Engineer: The target is the sulfur relay protein TusB/DsrH from Gallaecimonas.

Target sequence: MSTLHIIANRQAFARAQELMEGCDAVLFQGDGCYQALDALPSLPCYWVAADARARALGSRCPEAVTAIDWPKVVALTLEYDKTVTW

Starting nanobody, numbered sequentially: EVQLVESGGGLVRAGGSLRLSCAASLRGISFRKIAIGWFRQDPGKEREFVAAINWRTGVTSYPDSVKGRFTISKDNARNAVYLQMNNLKPEDTAVYYCAVFMRYYSSSEWYIYWGQGTQVTVSS

Modelled complex:
Amino acid sequence: MSTLHIIANRQAFARAQELMEGCDAVLFQGDGCYQALDALPSLPCYWVAADARARALGSRCPEAVTAIDWPKVVALTLEYDKTVTW
Amino acid sequence: EVQLVESGGGLVRAGGSLRLSCAASLRGISFRKIAIGWFRQDPGKEREFVAAINWRTGVTSYPDSVKGRFTISKDNARNAVYLQMNNLKPEDTAVYYCAVFMRYYSSSEWYIYWGQGTQVTVSS
């Protein structure tokens, strides 16, 4: 069973990370995009490009993070058994 | 074959409500592998995501701009989704498009099929 973890702020990340499993993935959105600039789990990581641009982070996408638009966010939710927003 | 029919658009005063409907005909396509949602577009701008619902799981997605005001829901019997829009603001004025997201093969790409759009106008 795979989970897409949506990180909408920095404070929820530590708790979310405790529940991540090897088949999971992480999507940073909103203020959660700031967390992507720090330590990342060894899982597929994405961020919402529009949210990053709104926070002046567009040129700072980490190499381990894939920037995606909203259509691809919706498609990503179809690839995982569950979606949890933190 | 995918056919999407939107309805429910119109003119409403700020603070008002509208309910949009999207009836989907998805011949030969598994509903287990789709999401249905709404986008909106002002002239000269890119389409903005509004809401989506994963058909199998019922999980919903919203951007911050509409969260708490808009609610997407589905009707399995009618193969339809609804967008309840409350506390409407002039900035919600746009053409609203129903969209179906589906996975085509083992490809990493997803396909999006668009409806024809319905106009929503919110007057101040």

Analyst: Every structure and binding outcome here is a prediction from modelled interfaces, not a measurement.

Engineer: The first variant puts isoleucine in place of the binder's Lys33 in CDR1 and leucine in place of Ile112 in CDR3. Lys33 grazes the target's Leu78, and Ile112 rests on its Pro71. Is this a predicted upgrade over the template, our best design so far?

Analyst: No, it's a downgrade. The variant has no reliable modelled position on the target, so contacts can't explain the loss.

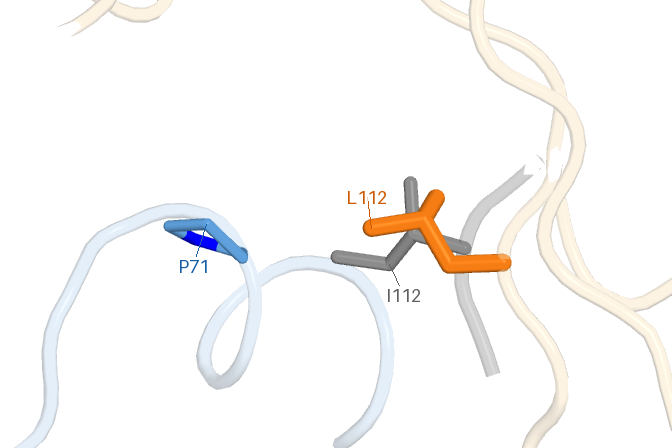
Leucine in place of Ile112 near Pro71, overlaid on the earlier design's pose, with the old side chain gray, the new one orange and target residues blue. The close-ups each come from a single predicted structure, whose polar contacts are dashed; the text goes by what most predictions agree on, which may be fewer bonds.

Engineer: Take lysine in place of Arg56 in CDR2 and valine in place of Phe101 in CDR3. Arg56 brushes the target's Tyr80 and Asp81, while Phe101 lies against its Pro71 and Val74. Is this variant predicted to bind less well?

Analyst: Yes, less well, and again its placement is uncertain. Valine may be too small there, but either substitution could be responsible.

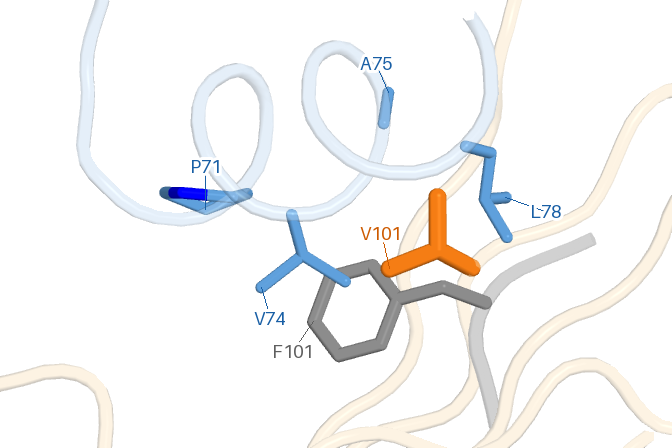
Valine in place of Phe101, with the target's Pro71, Val74, Ala75 and Leu78.

Engineer: Val59 in CDR2 touches the target's Thr83. Which direction does predicted affinity move with phenylalanine in place of Val59?

Analyst: Sharply upward, and this becomes the template. Phe59 keeps Thr83 and also reaches the target's Ile6 and Thr77. The ring probably fills space between the target's strands and helix that valine leaves empty, burying more nonpolar surface.

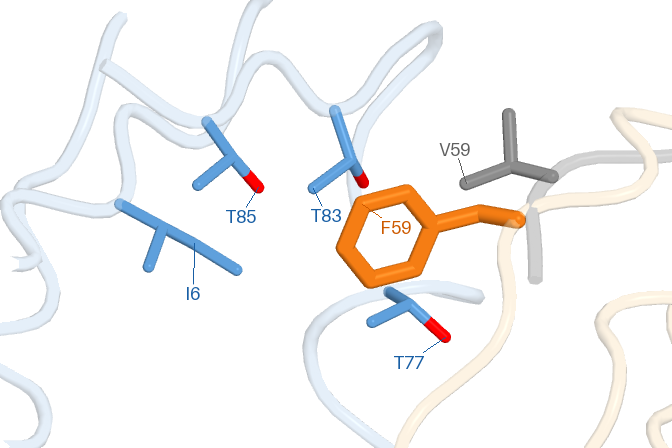
Phenylalanine in place of Val59, with the target's Ile6, Thr77, Thr83 and Thr85.

Engineer: With serine in place of Lys33, which only skims the target's Leu78, does the variant hold on more tightly?

Analyst: Seemingly not; its predicted grip loosens. Ser33 sits against Leu78 and hydrogen-bonds to its backbone, so the contacts don't account for the decline. A new hydrogen bond need not be a net gain, since both partners give up bonds to water.

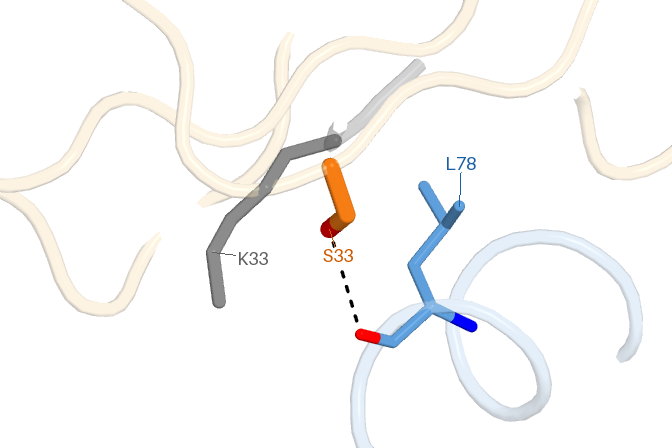
Serine in place of Lys33, beside the target's Leu78.

Engineer: Consider valine in place of both Ala35 in CDR1 and Trp110 in CDR3. In the template, they meet the target's Leu78 and Ala75, respectively. What is the direction of any change?

Analyst: Steeply downward: predicted binding deteriorates, and no dependable pose emerges. Valine might crowd position 35, leave a gap at 110, or both.

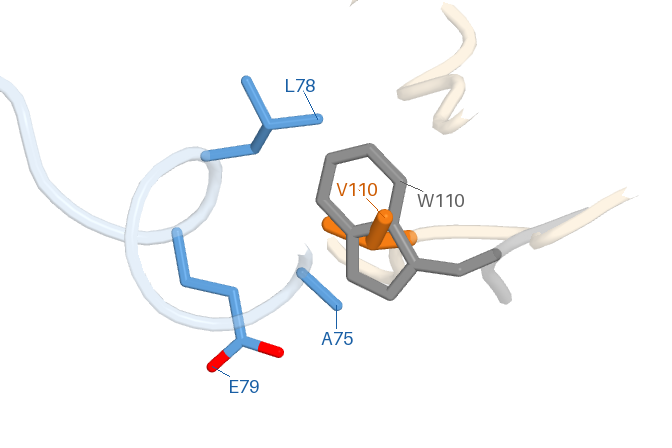
Valine in place of Trp110, with the target's Ala75, Leu78 and Glu79.

Engineer: In CDR2, Ala52 touches the target's Val74, and Ser61 its Trp70. With isoleucine in place of Ala52 and glycine in place of Ser61, does the binder attach better?

Analyst: No, it is predicted to attach far less well. Ile52 still meets Val74, but Gly61 hardly reaches Trp70. The binder's Thr57 gains contact with the target's Lys82 and a hydrogen bond to Thr83. Meanwhile the binder's Phe49 loses Val74, Phe59 loses Thr83 and Pro63 loses Trp70. Extra bulk or a looser backbone may be shifting the whole face.

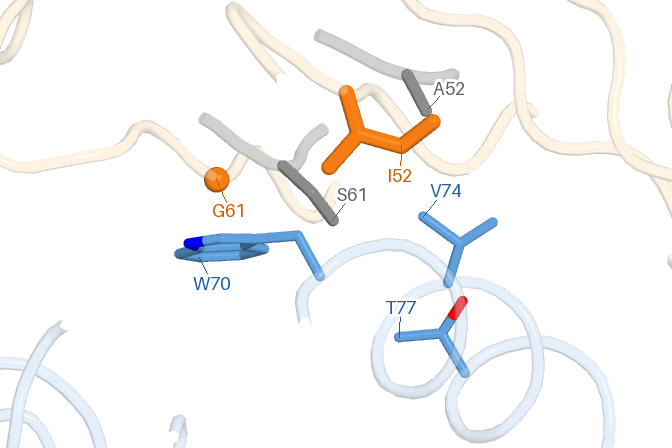
Isoleucine in place of Ala52 and glycine in place of Ser61, with the target's Trp70, Val74 and Thr77.

Engineer: Arg56 now hydrogen-bonds to the backbone of the target's Asp81, and Phe101 still covers Pro71 and Val74. Is aspartate in place of Arg56, with tyrosine in place of Phe101, an upgrade?

Analyst: No, it's a large predicted downgrade. Tyr101 keeps the same partners, but Asp56 makes no lasting contact, and the binder's Ser61 loses Trp70. Aspartate can't donate arginine's hydrogen bond and may be repelled by Asp81, though tyrosine's hydroxyl could also be costly on a nonpolar patch.

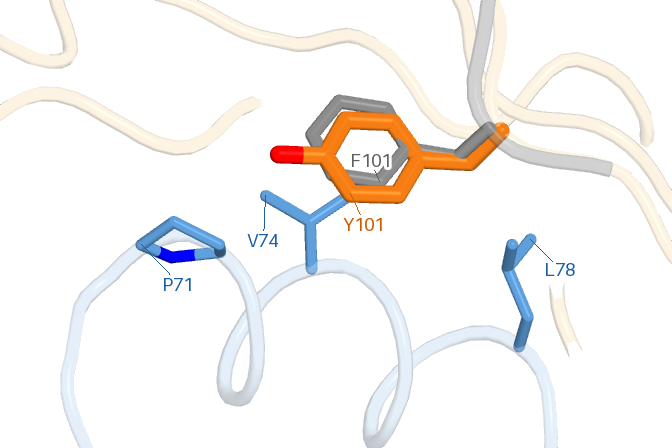
Tyrosine in place of Phe101, with the target's Pro71, Val74 and Leu78.

Engineer: Thr57 in CDR2 makes only glancing contact with the target's Asp81. With valine in place of Thr57, is the variant expected to bind less well?

Analyst: Yes, much less well, and it has no trustworthy pose. The two side chains are similar in shape, so threonine's hydroxyl may matter, perhaps for the loop's conformation or its polar surroundings. The slight original contact doesn't explain so large a drop.

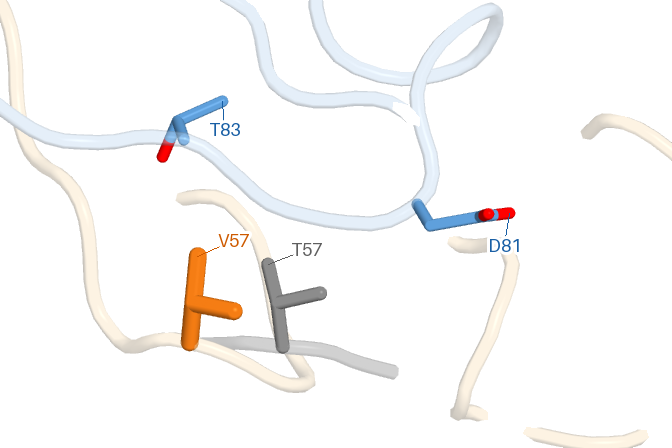
Valine in place of Thr57, with the target's Asp81 and Thr83.

Engineer: Take valine in place of Ile34 in CDR1 and tyrosine in place of Trp110. Ile34 grazes the target's Leu78, and Trp110 leans on Ala75. Which way does affinity move?

Analyst: Upward in the prediction, and both substitutions enter the template. Val34 still only grazes Leu78, while Tyr110 spans the target's Pro71, Lys72 and Ala75. The binder also gains hydrogen bonds from Arg56 to the target's Tyr80 backbone and from the Ser108 backbone to Lys72, and its Arg103 settles against Leu78. The smaller ring may seat CDR3 better, though Val34 could contribute.

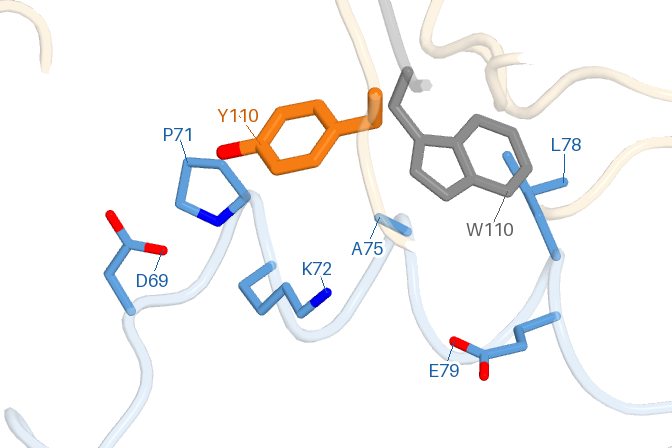
Tyrosine in place of Trp110, with target residues including Pro71, Lys72 and Ala75.

Engineer: Phe59 contacts the target's Ile6, Thr77 and Thr83, and Arg103 in CDR3 lies along Leu78 and Glu79. With leucine in place of Phe59 and tyrosine in place of Arg103, is the hold tighter?

Analyst: Seemingly not; the modelled grip loosens. Both positions keep their partners, and Tyr103 adds a hydrogen bond to the Leu78 backbone. The binder's Ser107 gains contact with Ala75 and hydrogen bonds to Glu79, while its Ser108 loses the backbone bond to Lys72. Leucine may fill the space less fully than phenylalanine, but the substitutions can't be judged separately.

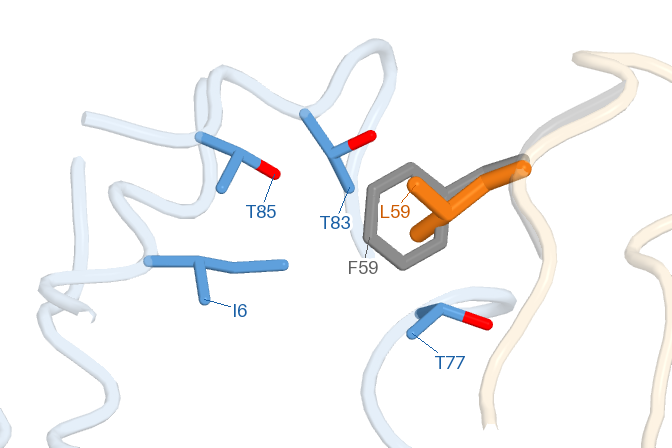
Leucine in place of Phe59, with the target's Ile6, Thr77, Thr83 and Thr85.

Engineer: Asn54 in CDR2 hydrogen-bonds to both the backbone and side chain of the target's Thr77. What is the direction of any change with leucine in place of Asn54?

Analyst: Downward: computed binding deteriorates. Leu54 touches Thr77, but its side chain can't form those bonds, and the binder's Arg56 loses its bond to the Tyr80 backbone. The amide probably satisfies polar groups here and helps position the loop.

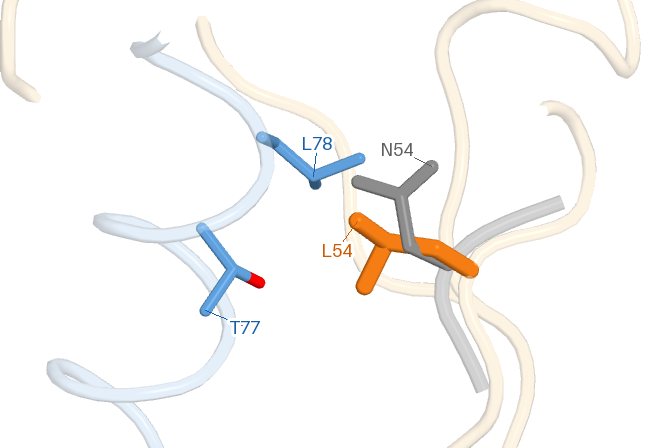
Leucine in place of Asn54, with the target's Thr77 and Leu78.

Engineer: Consider isoleucine in place of Phe101, which contacts the target's Pro71 and Val74, and leucine in place of Arg103, which contacts Leu78 and Glu79. Does the binder attach better?

Analyst: Yes, it is predicted to attach better, and the template takes both. Ile101 keeps only Val74, while Leu103 adds Ala75 to Leu78 and Glu79. These aliphatic side chains may fit the largely nonpolar helix face more snugly, though neither earns the credit alone.

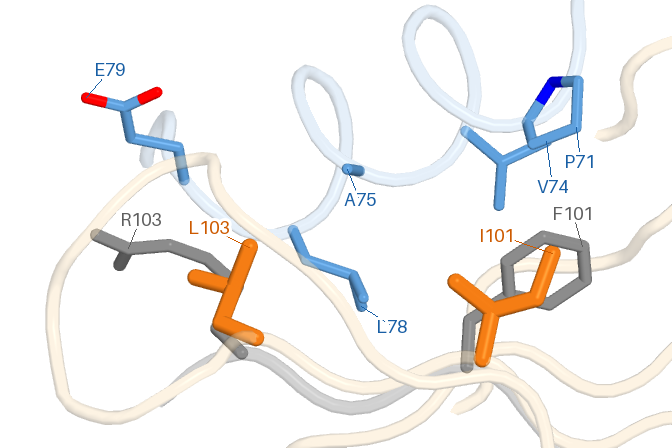
Isoleucine in place of Phe101 and leucine in place of Arg103, with the target's Pro71, Val74, Ala75, Leu78 and Glu79.

Engineer: Val34 just brushes the target's Leu78. Is threonine in place of Val34 an upgrade?

Analyst: No, it's a predicted sideways move, so valine stays. Thr34 brushes Leu78 just as lightly. With similar shape and so little contact, the added polarity probably matters little.

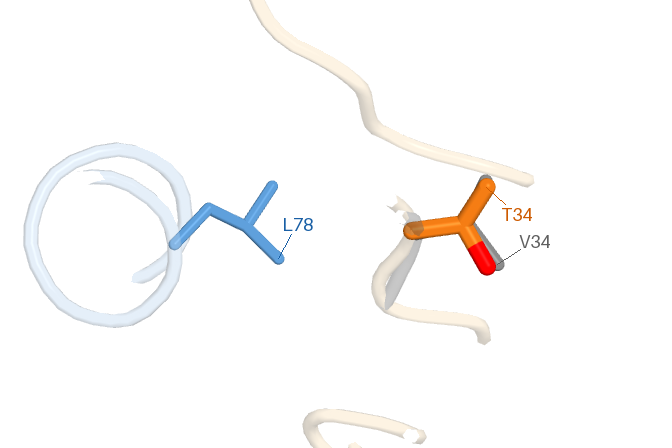
Threonine in place of Val34, near the target's Leu78.

Engineer: Take serine in place of Phe59 and threonine in place of Tyr110. The first ring meets the target's Ile6, Thr77 and Thr83, the second its Pro71, Lys72 and Ala75. Does this variant bind less well?

Analyst: Yes, far less well by prediction, with no convincing placement on the target. Small polar side chains probably can't replace the surface these rings bury, although each one's share is unknown.

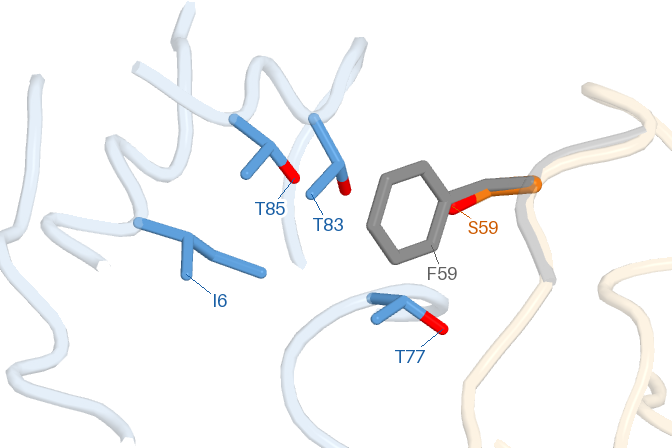
Serine in place of Phe59, overlaid on the earlier design's pose, with the target's Ile6, Thr77, Thr83 and Thr85.

Engineer: Ala35 sits against the target's Leu78, and Ile112 now only skims Pro71. Where does affinity go with proline in place of Ala35 and valine in place of Ile112?

Analyst: Far downward in the prediction, and the binding pose is unresolved. Proline removes a backbone hydrogen-bond donor and may distort the strand leaving CDR1, but the shorter residue at 112 could also matter.

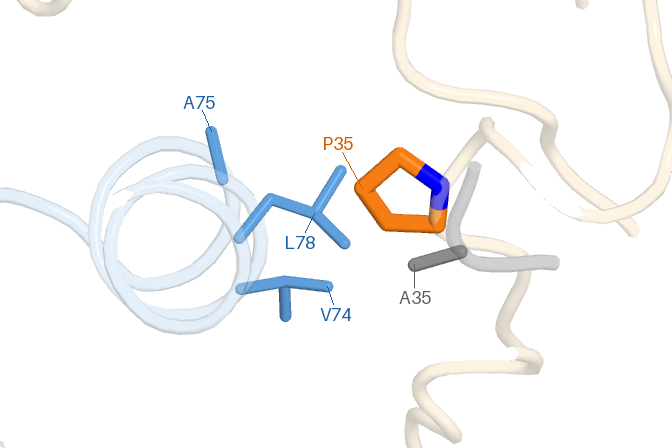
Proline in place of Ala35, with the target's Val74, Ala75 and Leu78.

Engineer: Phe59 still reaches the target's Ile6, Thr77 and Thr83, and Tyr110 its Pro71, Lys72 and Ala75. With valine in place of Phe59 and tryptophan in place of Tyr110, both starting residues, is the hold tighter?

Analyst: Seemingly not; the predicted grip loosens greatly. Val59 retains only Thr83. Trp110 keeps tyrosine's partners, but the binder's Leu103 loses Ala75 and its Ser108 loses the backbone bond to Lys72. Given phenylalanine's earlier gain on its own, its removal probably explains much of this, though tryptophan may also unsettle CDR3.

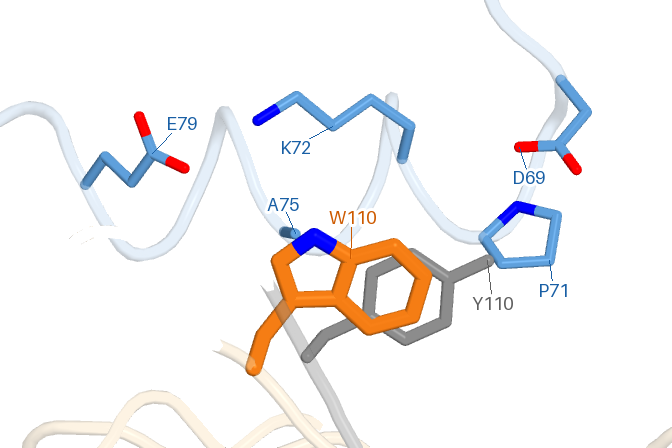
Tryptophan in place of Tyr110, with target residues including Pro71, Lys72 and Ala75.

Engineer: Which design is best overall?

Analyst: The template carrying Val34, Phe59, Ile101, Leu103 and Tyr110. It has a confidently modelled interface and is predicted to bind far better than the starting nanobody.

Its sequence: EVQLVESGGGLVRAGGSLRLSCAASLRGISFRKVAIGWFRQDPGKEREFVAAINWRTGFTSYPDSVKGRFTISKDNARNAVYLQMNNLKPEDTAVYYCAVIMLYYSSSEYYIYWGQGTQVTVSS

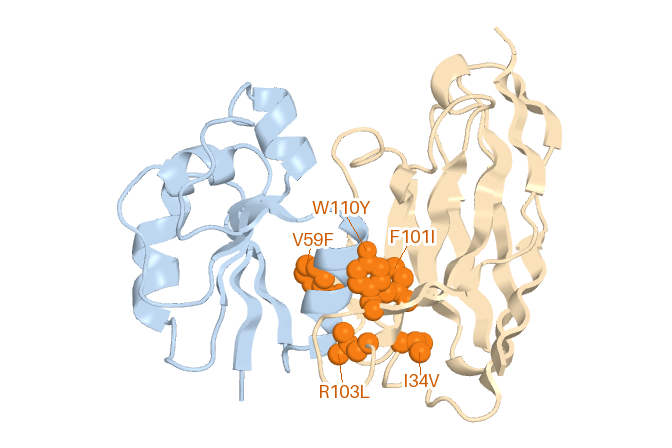
The final complex, with the target pale blue, the binder pale orange and side chains that differ from the start as orange spheres.

Engineer: What does this target want from a binder?

Analyst: The predictions favor nonpolar cover along the target's helix from Trp70 to Glu79. The binder's Phe39 meets Pro71, while Phe49, Ser61 and Pro63 gather around Trp70. Ala52 and Ala35 sit against Val74 and Leu78, and probably need to stay small, though each is changed only alongside another residue. In CDR3, the favored set is aliphatic Ile101 on Val74, Leu103 on Ala75, Leu78 and Glu79, and aromatic Tyr110 across Pro71, Lys72 and Ala75.

The clearest preference is for a large hydrophobic side chain at binder position 59, where phenylalanine reaches the target's Ile6, Thr77 and Thr83. Nearby, the predictions favor polar residues: Asn54 bonding to Thr77, Arg56 to the Asp81 backbone, and Thr57 beside them. In CDR3, Ser108 bonds to the target's Lys72.

They argue against making 54 or 57 nonpolar and against serine at 33. With less certainty, they disfavor small side chains at 59 and 110 together, an acid at 56 and proline at 35. The binder's Asp64 remains near the target's like-charged Asp51, a possible repulsion that no variant addresses.